Substitutions in a nanobody against an Actinomycetes cupin

The target was a cupin from Actinomycetes, possibly a single domain of the full protein.

Target sequence: MRAEEPAFDPEQDRWQVMTFHVETDEDVHGDHWEIHTEADEVVSCLTGGIRLFLHPERPGEPEEGTSLTPGTAVIVPRGRWHRIALDAPGDIMSVTLPRGSRLERRASA

Starting nanobody: QLQLVESGGGLVQAGGSMRLSCAASRNIINFQMGWHRQAPGKQRELVAKIFRDIPNYADSVKGRFTISRDNTKNTVYLQMNSLKVEDTAVYYCAAYDYMFHLYYWGQGTQVTVSS

Structure prediction before any mutation:
Amino acid sequence: MRAEEPAFDPEQDRWQVMTFHVETDEDVHGDHWEIHTEADEVVSCLTGGIRLFLHPERPGEPEEGTSLTPGTAVIVPRGRWHRIALDAPGDIMSVTLPRGSRLERRASA
Amino acid sequence: QLQLVESGGGLVQAGGSMRLSCAASRNIINFQMGWHRQAPGKQRELVAKIFRDIPNYADSVKGRFTISRDNTKNTVYLQMNSLKVEDTAVYYCAAYDYMFHLYYWGQGTQVTVSS
């Protein structure tokens, strides 16, 4: 069986401040790039560890990675594709304005 | 990405009970899970939802329906007791992904309550 096509939720017009418990790369949606077009996002590490990568803006350049350990955060600039990789299970927090956000699946290895 | 498959629907007499299940294709720990229903000629309406084991119910089903989840089986349940003819509808499992800001829907399962 397949899910219906995702639909826009009117609550996506509000800022979302959420914590997530993450145990695997699937929990951080490591197989997708995400972009937020209307505001910068804050991603913080509360426990465990993650890395945040920005998609390179030029072909052939490496992904720009930032390691987040507990108590640290990064600002994800609007208009930049990004993904999260999990280093150690834990809790993360995001402050996100969801409106206008898009997803793209990463090429798999 | 996330697939939801409902089961457990069918025909039941008024006053009876039925349990619906929704199997998810991945872990649902960070999702709000829920059940919606659509009766013929009506708009789809929320029945129950659950996030982090905190449930919420539509007034029309409070005290009769119970939503629960088993994260180890990636499954959400709707226990429906004291069923009424007006509960007749197609019941849809739904998932809201707070990280990607998307809803996912199952294909639905028919529940028919006869008098």

The site combined a strand surface around target Met18 and Phe20, an acidic stretch from Glu23 to Asp27, nearby His29, and loops around Phe8 and Pro98. Every structure and binding outcome here came from computational prediction, not measurement. Numbering is sequential along each chain rather than by an antibody scheme.

At the start, the binder's CDR1 faced the acidic stretch, CDR2 met the strand, and CDR3 spread across the strand and loops. Each trial was built on the best design so far, the incumbent, and compared with it.

Trial 1. With asparagine 30 to arginine, arginine 52 to leucine and methionine 99 to valine, the nanobody was predicted to bind far less avidly. Binder Asn30 and Arg52 had hydrogen-bonded to the target backbone at His21 and Thr19, respectively, while Met99 lay against target Phe20, Asp27, Val28 and His29. The variant could not be placed reliably, and no single substitution could be blamed.

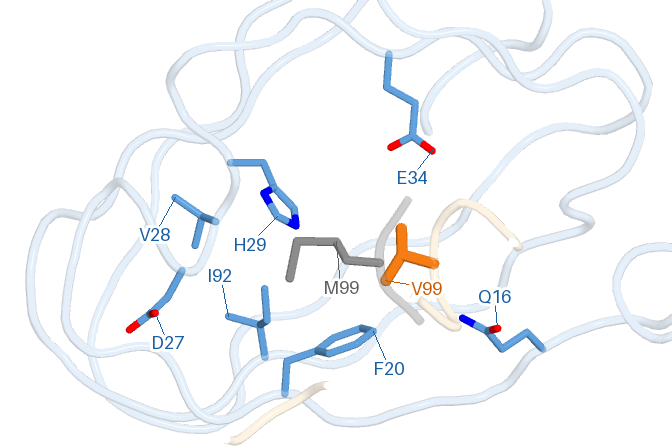
Methionine 99 to valine, overlaid on the earlier pose near target Phe20 and His29, with the old side chain gray, the new one orange and target residues blue. Here and below, any dashes link polar atoms that lie close in one sampled model; a bond that most other predictions lack is treated as absent in the text.

Trial 2. Once the binder acquired arginine 52 to serine, the modelled complex was far less stable. No dependable binding position emerged. Serine was probably too short to reach the backbone of target Thr19, suggesting that the arginine's hydrogen bond anchored CDR2.

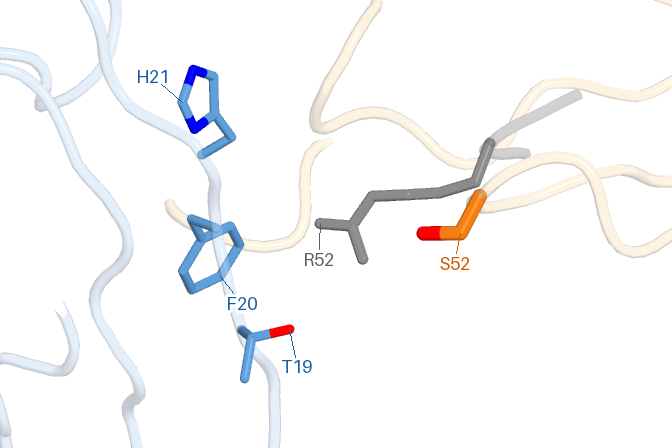
Arginine 52 to serine, beside target Thr19, Phe20 and His21.

Trial 3. For tyrosine 103 to valine, the predicted binding verdict was unfavorable. The tyrosine had rested on target Asp9, whereas valine met Phe8 in a shifted pose. Binder Gln32 and His36 also reached target Phe8, but Tyr98 lost its backbone hydrogen bond to target Gln16, and Leu102 left target Pro6. The gains apparently did not cover the losses.

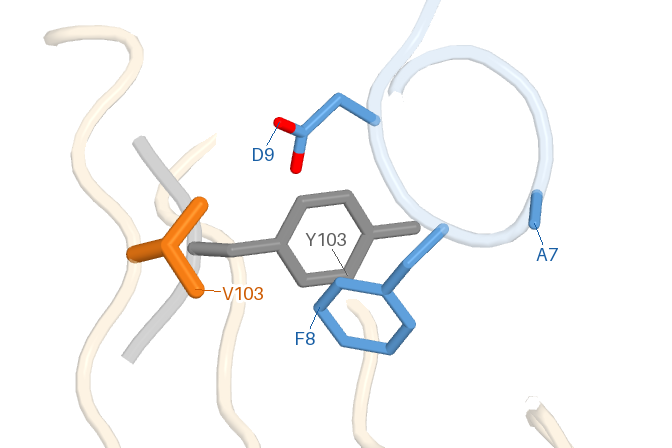
Tyrosine 103 to valine, beside target Ala7, Phe8 and Asp9.

Trial 4. Swapping tyrosine 98 to threonine gave a weaker predicted binder. Tyrosine had covered target Gln16, Met18 and Phe20 and made a backbone hydrogen bond to Gln16. Threonine only grazed Met18 and Phe20, and was probably too small for this hydrophobic patch.

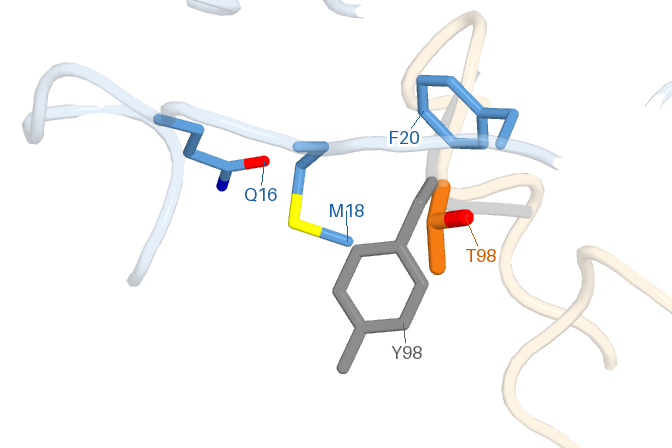
Tyrosine 98 to threonine, beside target Gln16, Met18 and Phe20.

Trial 5. With tyrosine 98 to histidine, computed binding worsened. Histidine still lay against target Met18 and Phe20, but the Gln16 contacts disappeared, the pose moved, and binder Leu102 left target Pro6. A smaller, more polar ring seemed an incomplete replacement for tyrosine.

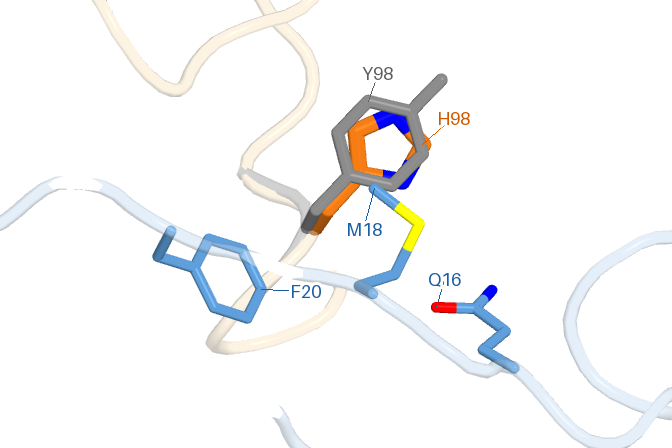
Tyrosine 98 to histidine, beside target Gln16, Met18 and Phe20.

Trial 6. With asparagine 27 to aspartate, asparagine 30 to leucine and phenylalanine 100 to methionine, the nanobody was expected to bind far less avidly. The asparagines had hydrogen-bonded to target Asp27 and the His21 backbone, and the phenylalanine had touched target His29, His32, Glu34 and Leu103. Repulsion between the new aspartate and target Asp27 was plausible, but there was no trustworthy pose to check.

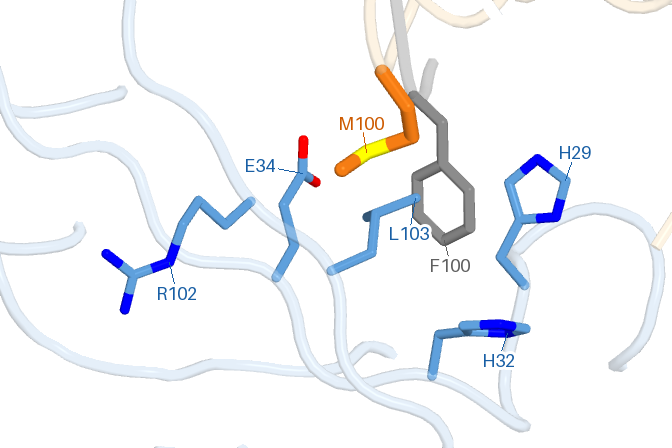
Phenylalanine 100 to methionine, overlaid on the earlier pose near target His29, His32, Glu34 and Leu103.

Trial 7. After isoleucine 29 to asparagine, aspartate 97 to histidine and phenylalanine 100 to methionine, the predicted complex was far less stable. Binder Ile29 had only brushed target His21 and Asp27, whereas Asp97 had hydrogen-bonded to target His29, which binder Phe100 also touched. Changing two partners of that histidine may have hurt, though the variant's placement was too uncertain to tell.

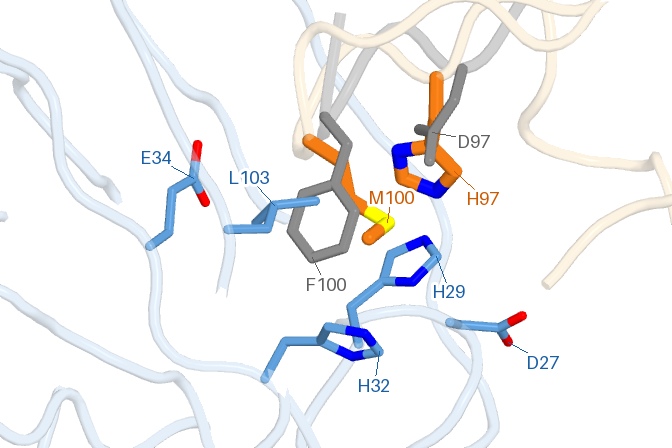
Phenylalanine 100 to methionine and aspartate 97 to histidine, around target His29, His32 and Glu34.

Trial 8. For asparagine 27 to arginine, the computed verdict was favorable. A hydrogen bond to target Asp27 gave way to salt bridges with Glu23 and Asp27, packing against Asp27, and a backbone hydrogen bond to Glu26. A long, positive side chain appeared well suited to this acidic stretch, and the variant became the incumbent.

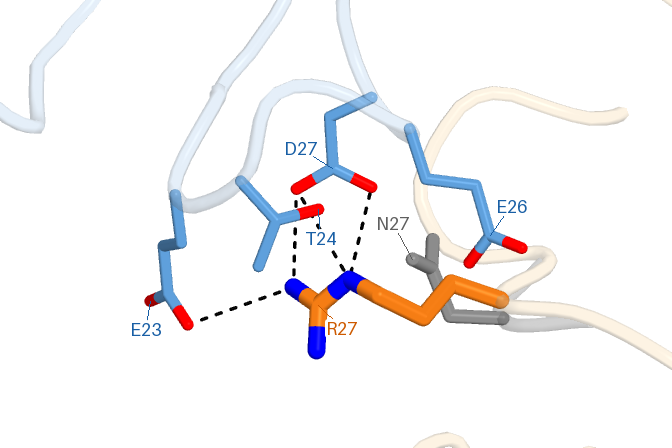
Asparagine 27 to arginine, beside target Glu23, Glu26 and Asp27.

Trial 9. Swapping histidine 101 to aspartate, leucine 102 to glutamate and tyrosine 103 to aspartate left a weaker predicted binder. Both aspartates formed salt bridges with target Arg2 in a shifted pose, but the glutamate scarcely reached target Leu103, where leucine had packed. Some contacts with target Gln16, His29 and His32 also went, so the new charge pairs may have cost too much fit elsewhere.

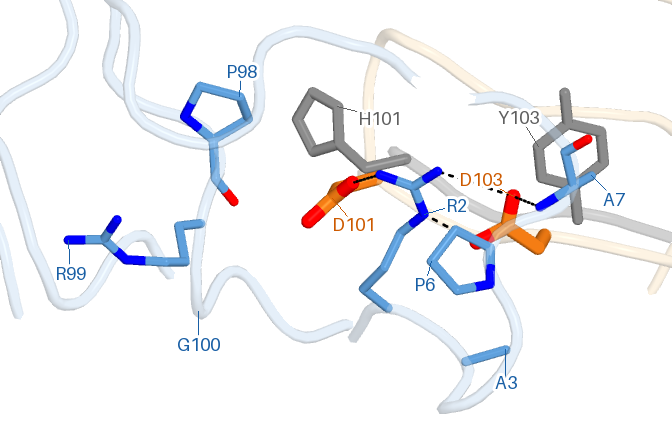
Histidine 101 to aspartate and tyrosine 103 to aspartate, near target Arg2, Ala7 and Pro98.

Trial 10. With histidine 101 to phenylalanine, modelled binding held roughly steady. Histidine had touched target Pro98, and phenylalanine added Gln16, Thr96, Ser101 and a backbone hydrogen bond to Gln12. Binder Ile29 and Asp97 lost packing against target His21 and His29, perhaps cancelling the gain, and the substitution was not kept.

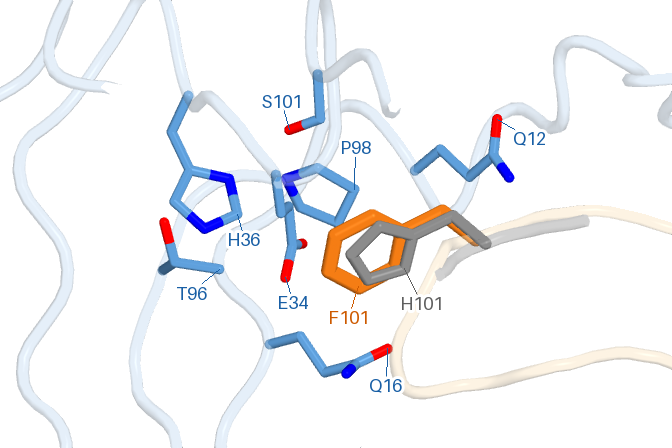
Histidine 101 to phenylalanine, among target Gln16, Thr96, Pro98 and Ser101.

Trial 11. With phenylalanine 100 to threonine, the nanobody was predicted to bind more avidly, and it became the incumbent. Threonine kept contact with target His29, Glu34 and Leu103 but released His32. The pose shifted, bringing binder Gln32 and His36 onto target Phe8 while giving up some contacts at target Gln16, His21 and His29. The smaller residue may have allowed better seating, although similar Phe8 contacts had not sufficed in trial 3.

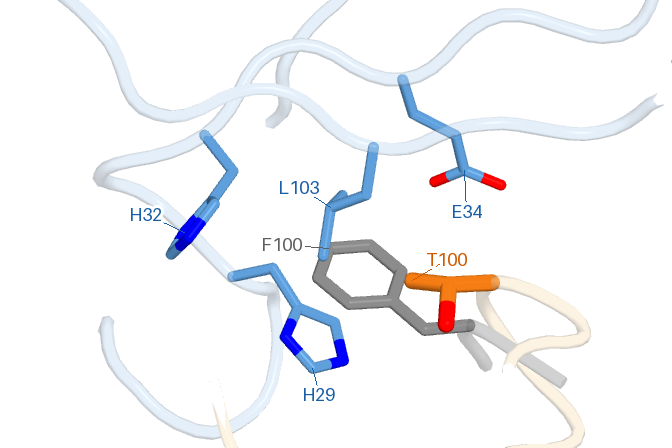
Phenylalanine 100 to threonine, beside target His29, His32, Glu34 and Leu103.

Trial 12. Once the binder acquired arginine 27 to aspartate, alanine 58 to serine and leucine 102 to tyrosine, the computed complex was far less stable. The arginine's salt bridges were replaced by a negative charge beside target Asp27, a likely but unisolated cause. Serine made no lasting contact, tyrosine met target Pro6 instead of Leu103, and binder Gln32 left target Phe8 as the pose moved.

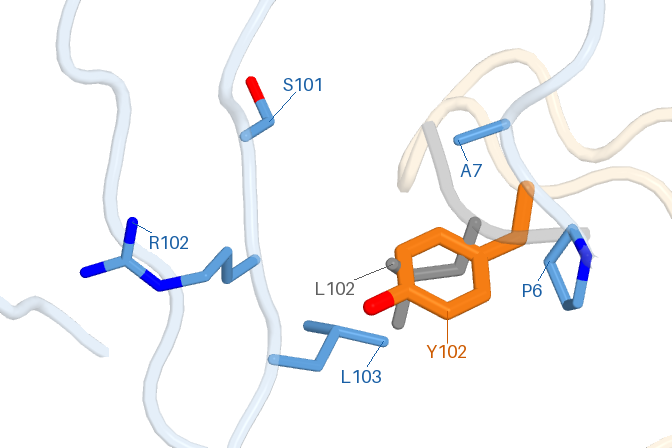
Leucine 102 to tyrosine, near target Pro6 and Leu103.

Trial 13. For alanine 58 to isoleucine, the predicted verdict was neutral. Isoleucine settled against target Glu5 and Pro6, which alanine had only skimmed. Extra contact there seemed to be worth little, and the incumbent stayed.

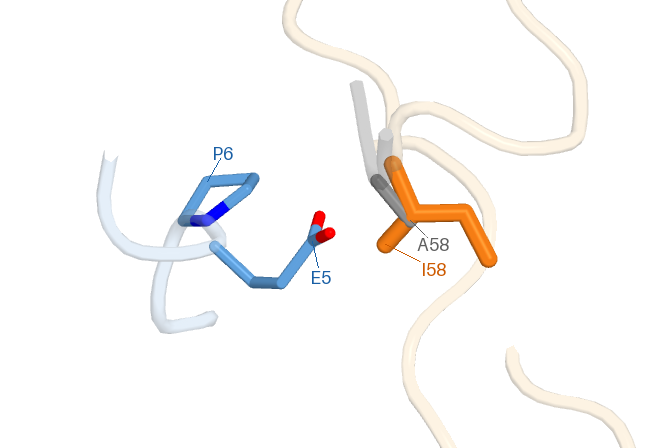
Alanine 58 to isoleucine, beside target Glu5 and Pro6.

Trial 14. Swapping glutamine 32 to tyrosine produced a weaker binder in the model. Glutamine had both packed against target Phe8 and hydrogen-bonded to its backbone, whereas tyrosine sat on Pro10. Contacts elsewhere were both gained and lost, but giving up that hold on Phe8 was a plausible cause.

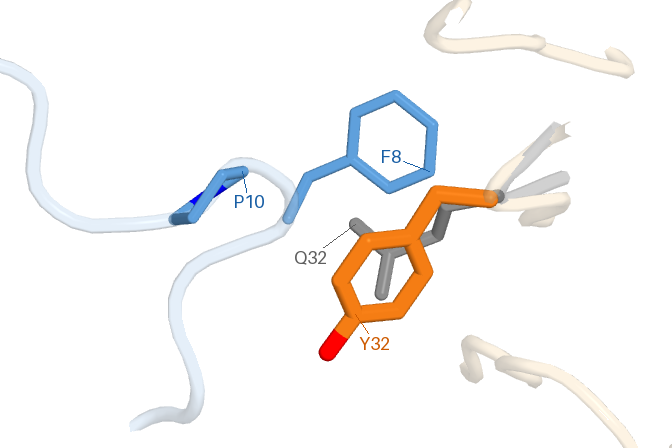
Glutamine 32 to tyrosine, beside target Phe8 and Pro10.

Trial 15. With arginine 27 to histidine, predicted binding worsened. Only a hydrogen bond to target Asp27 remained, much as with the original asparagine. Shorter and mostly uncharged, histidine presumably could not replace the salt bridges to target Glu23 and Asp27.

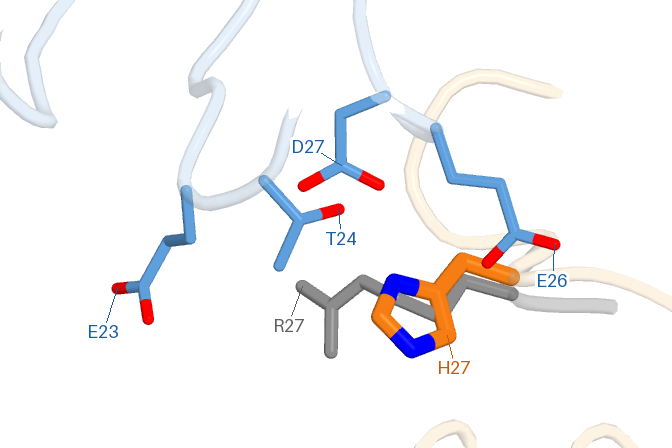
Arginine 27 to histidine, beside target Glu23, Glu26 and Asp27.

Trial 16. With lysine 49 to asparagine, the nanobody was expected to bind less avidly. Lysine had lain along target Ala7 and Phe8 and hydrogen-bonded to the Ala7 backbone. Asparagine hardly reached Phe8, and binder Leu46 lost both target residues too. Length probably mattered here, and a regained hydrogen bond from binder Tyr98 to target Gln16 did not compensate.

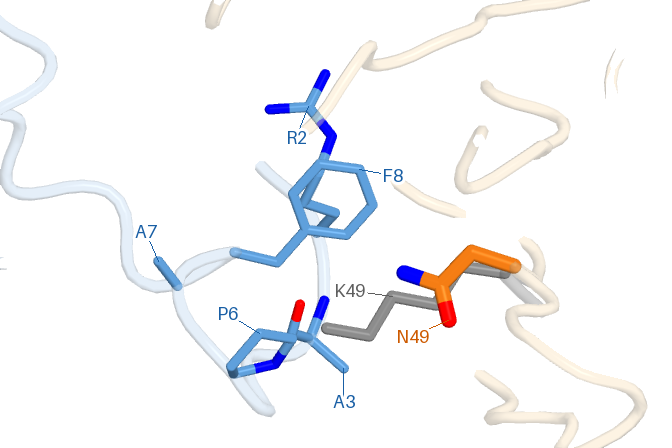
Lysine 49 to asparagine, near target Ala7 and Phe8.

Trial 17. After isoleucine 29 to valine, the modelled complex was about as stable as before, and the incumbent stayed. Both side chains made only glancing contact with the target. Binder His101 gained a hydrogen bond to target Thr96 while Arg27 lost its salt bridge to target Glu23, possibly an even trade.

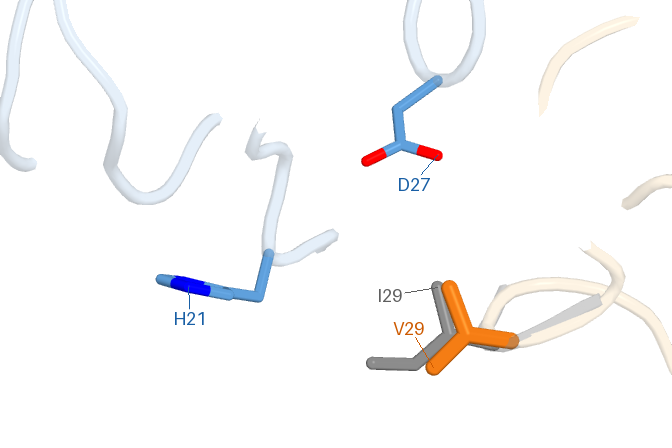
Isoleucine 29 to valine, near target His21 and Asp27.

Trial 18. For proline 55 to isoleucine, histidine 101 to phenylalanine and tyrosine 103 to glutamate, the computed verdict was favorable, and all were carried forward. Phenylalanine kept the histidine's contacts with target Thr96, Pro98 and Ser101 and added target Gln16 and His36. Binder Tyr96 took over the contacts of Tyr103 with target Asp9 and Gln12. The contacts did not fully explain the gain, since binder position 55 had no consistent partner, Glu103 sat near the like charge of target Asp9, and Phe101 alone had been neutral on an earlier incumbent.

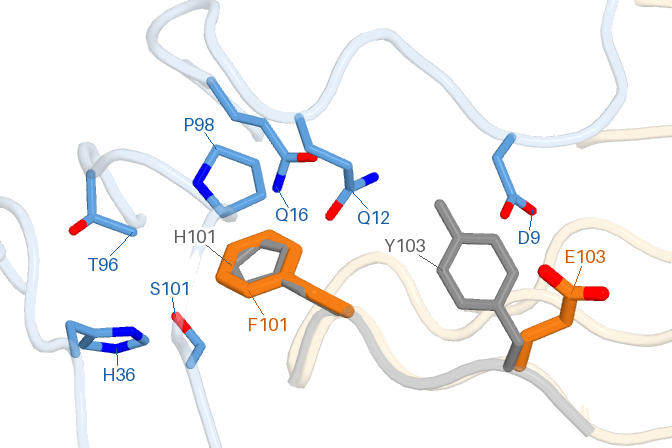
Histidine 101 to phenylalanine and tyrosine 103 to glutamate, near target Asp9, Gln16, His36 and Pro98.

Trial 19. Swapping arginine 27 to asparagine, arginine 52 to isoleucine and aspartate 97 to asparagine gave a far weaker predicted binder. These residues had supplied salt bridges to target Glu23 and Asp27 and hydrogen bonds to the Thr19 backbone and His29. No credible pose remained, consistent with disturbing several polar anchors at once.

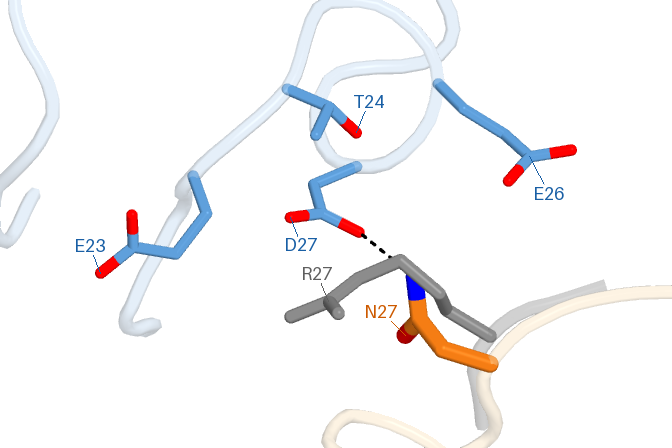
Arginine 27 to asparagine, near target Glu23, Thr24, Glu26 and Asp27.

The best design came from trial 18 and differed from the start by Arg27, Ile55, Thr100, Phe101 and Glu103. Its predicted binding was far better than the starting nanobody's, though the interface was modelled with only moderate confidence.

Final nanobody: QLQLVESGGGLVQAGGSMRLSCAASRRIINFQMGWHRQAPGKQRELVAKIFRDIINYADSVKGRFTISRDNTKNTVYLQMNSLKVEDTAVYYCAAYDYMTFLEYWGQGTQVTVSS

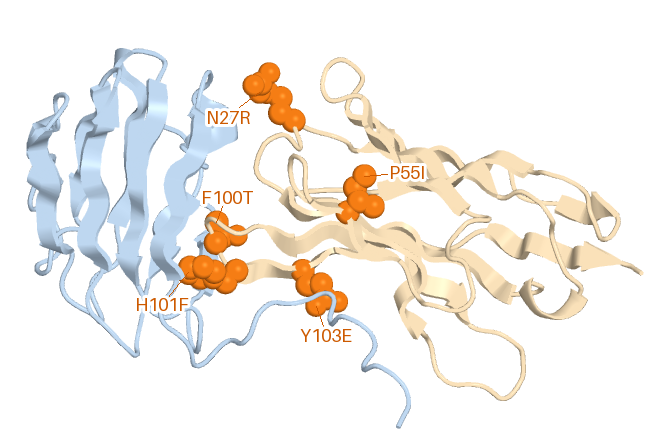
The whole final complex, with the target pale blue, the binder pale orange and side chains that differ from the start as orange spheres.

Against this target, the predictions favored long side chains as polar anchors: binder Arg27 at the acidic stretch, Arg52 at the backbone of target Thr19, and Gln32 and Lys49 along target Ala7 and Phe8. In CDR3 they favored tyrosine at 98, over target Met18 and Phe20, and threonine rather than phenylalanine at 100. Binder Phe101 made broad contact but came out ahead only alongside other substitutions. Binder Asn30, Asp97 and Met99 looked worth keeping, although none was tested alone.

The predictions argued against shortening the anchors, removing or reversing the positive charge at binder position 27, shrinking Tyr98, or putting tyrosine at 32. They also gave little reward for simply adding contact, as at binder position 58.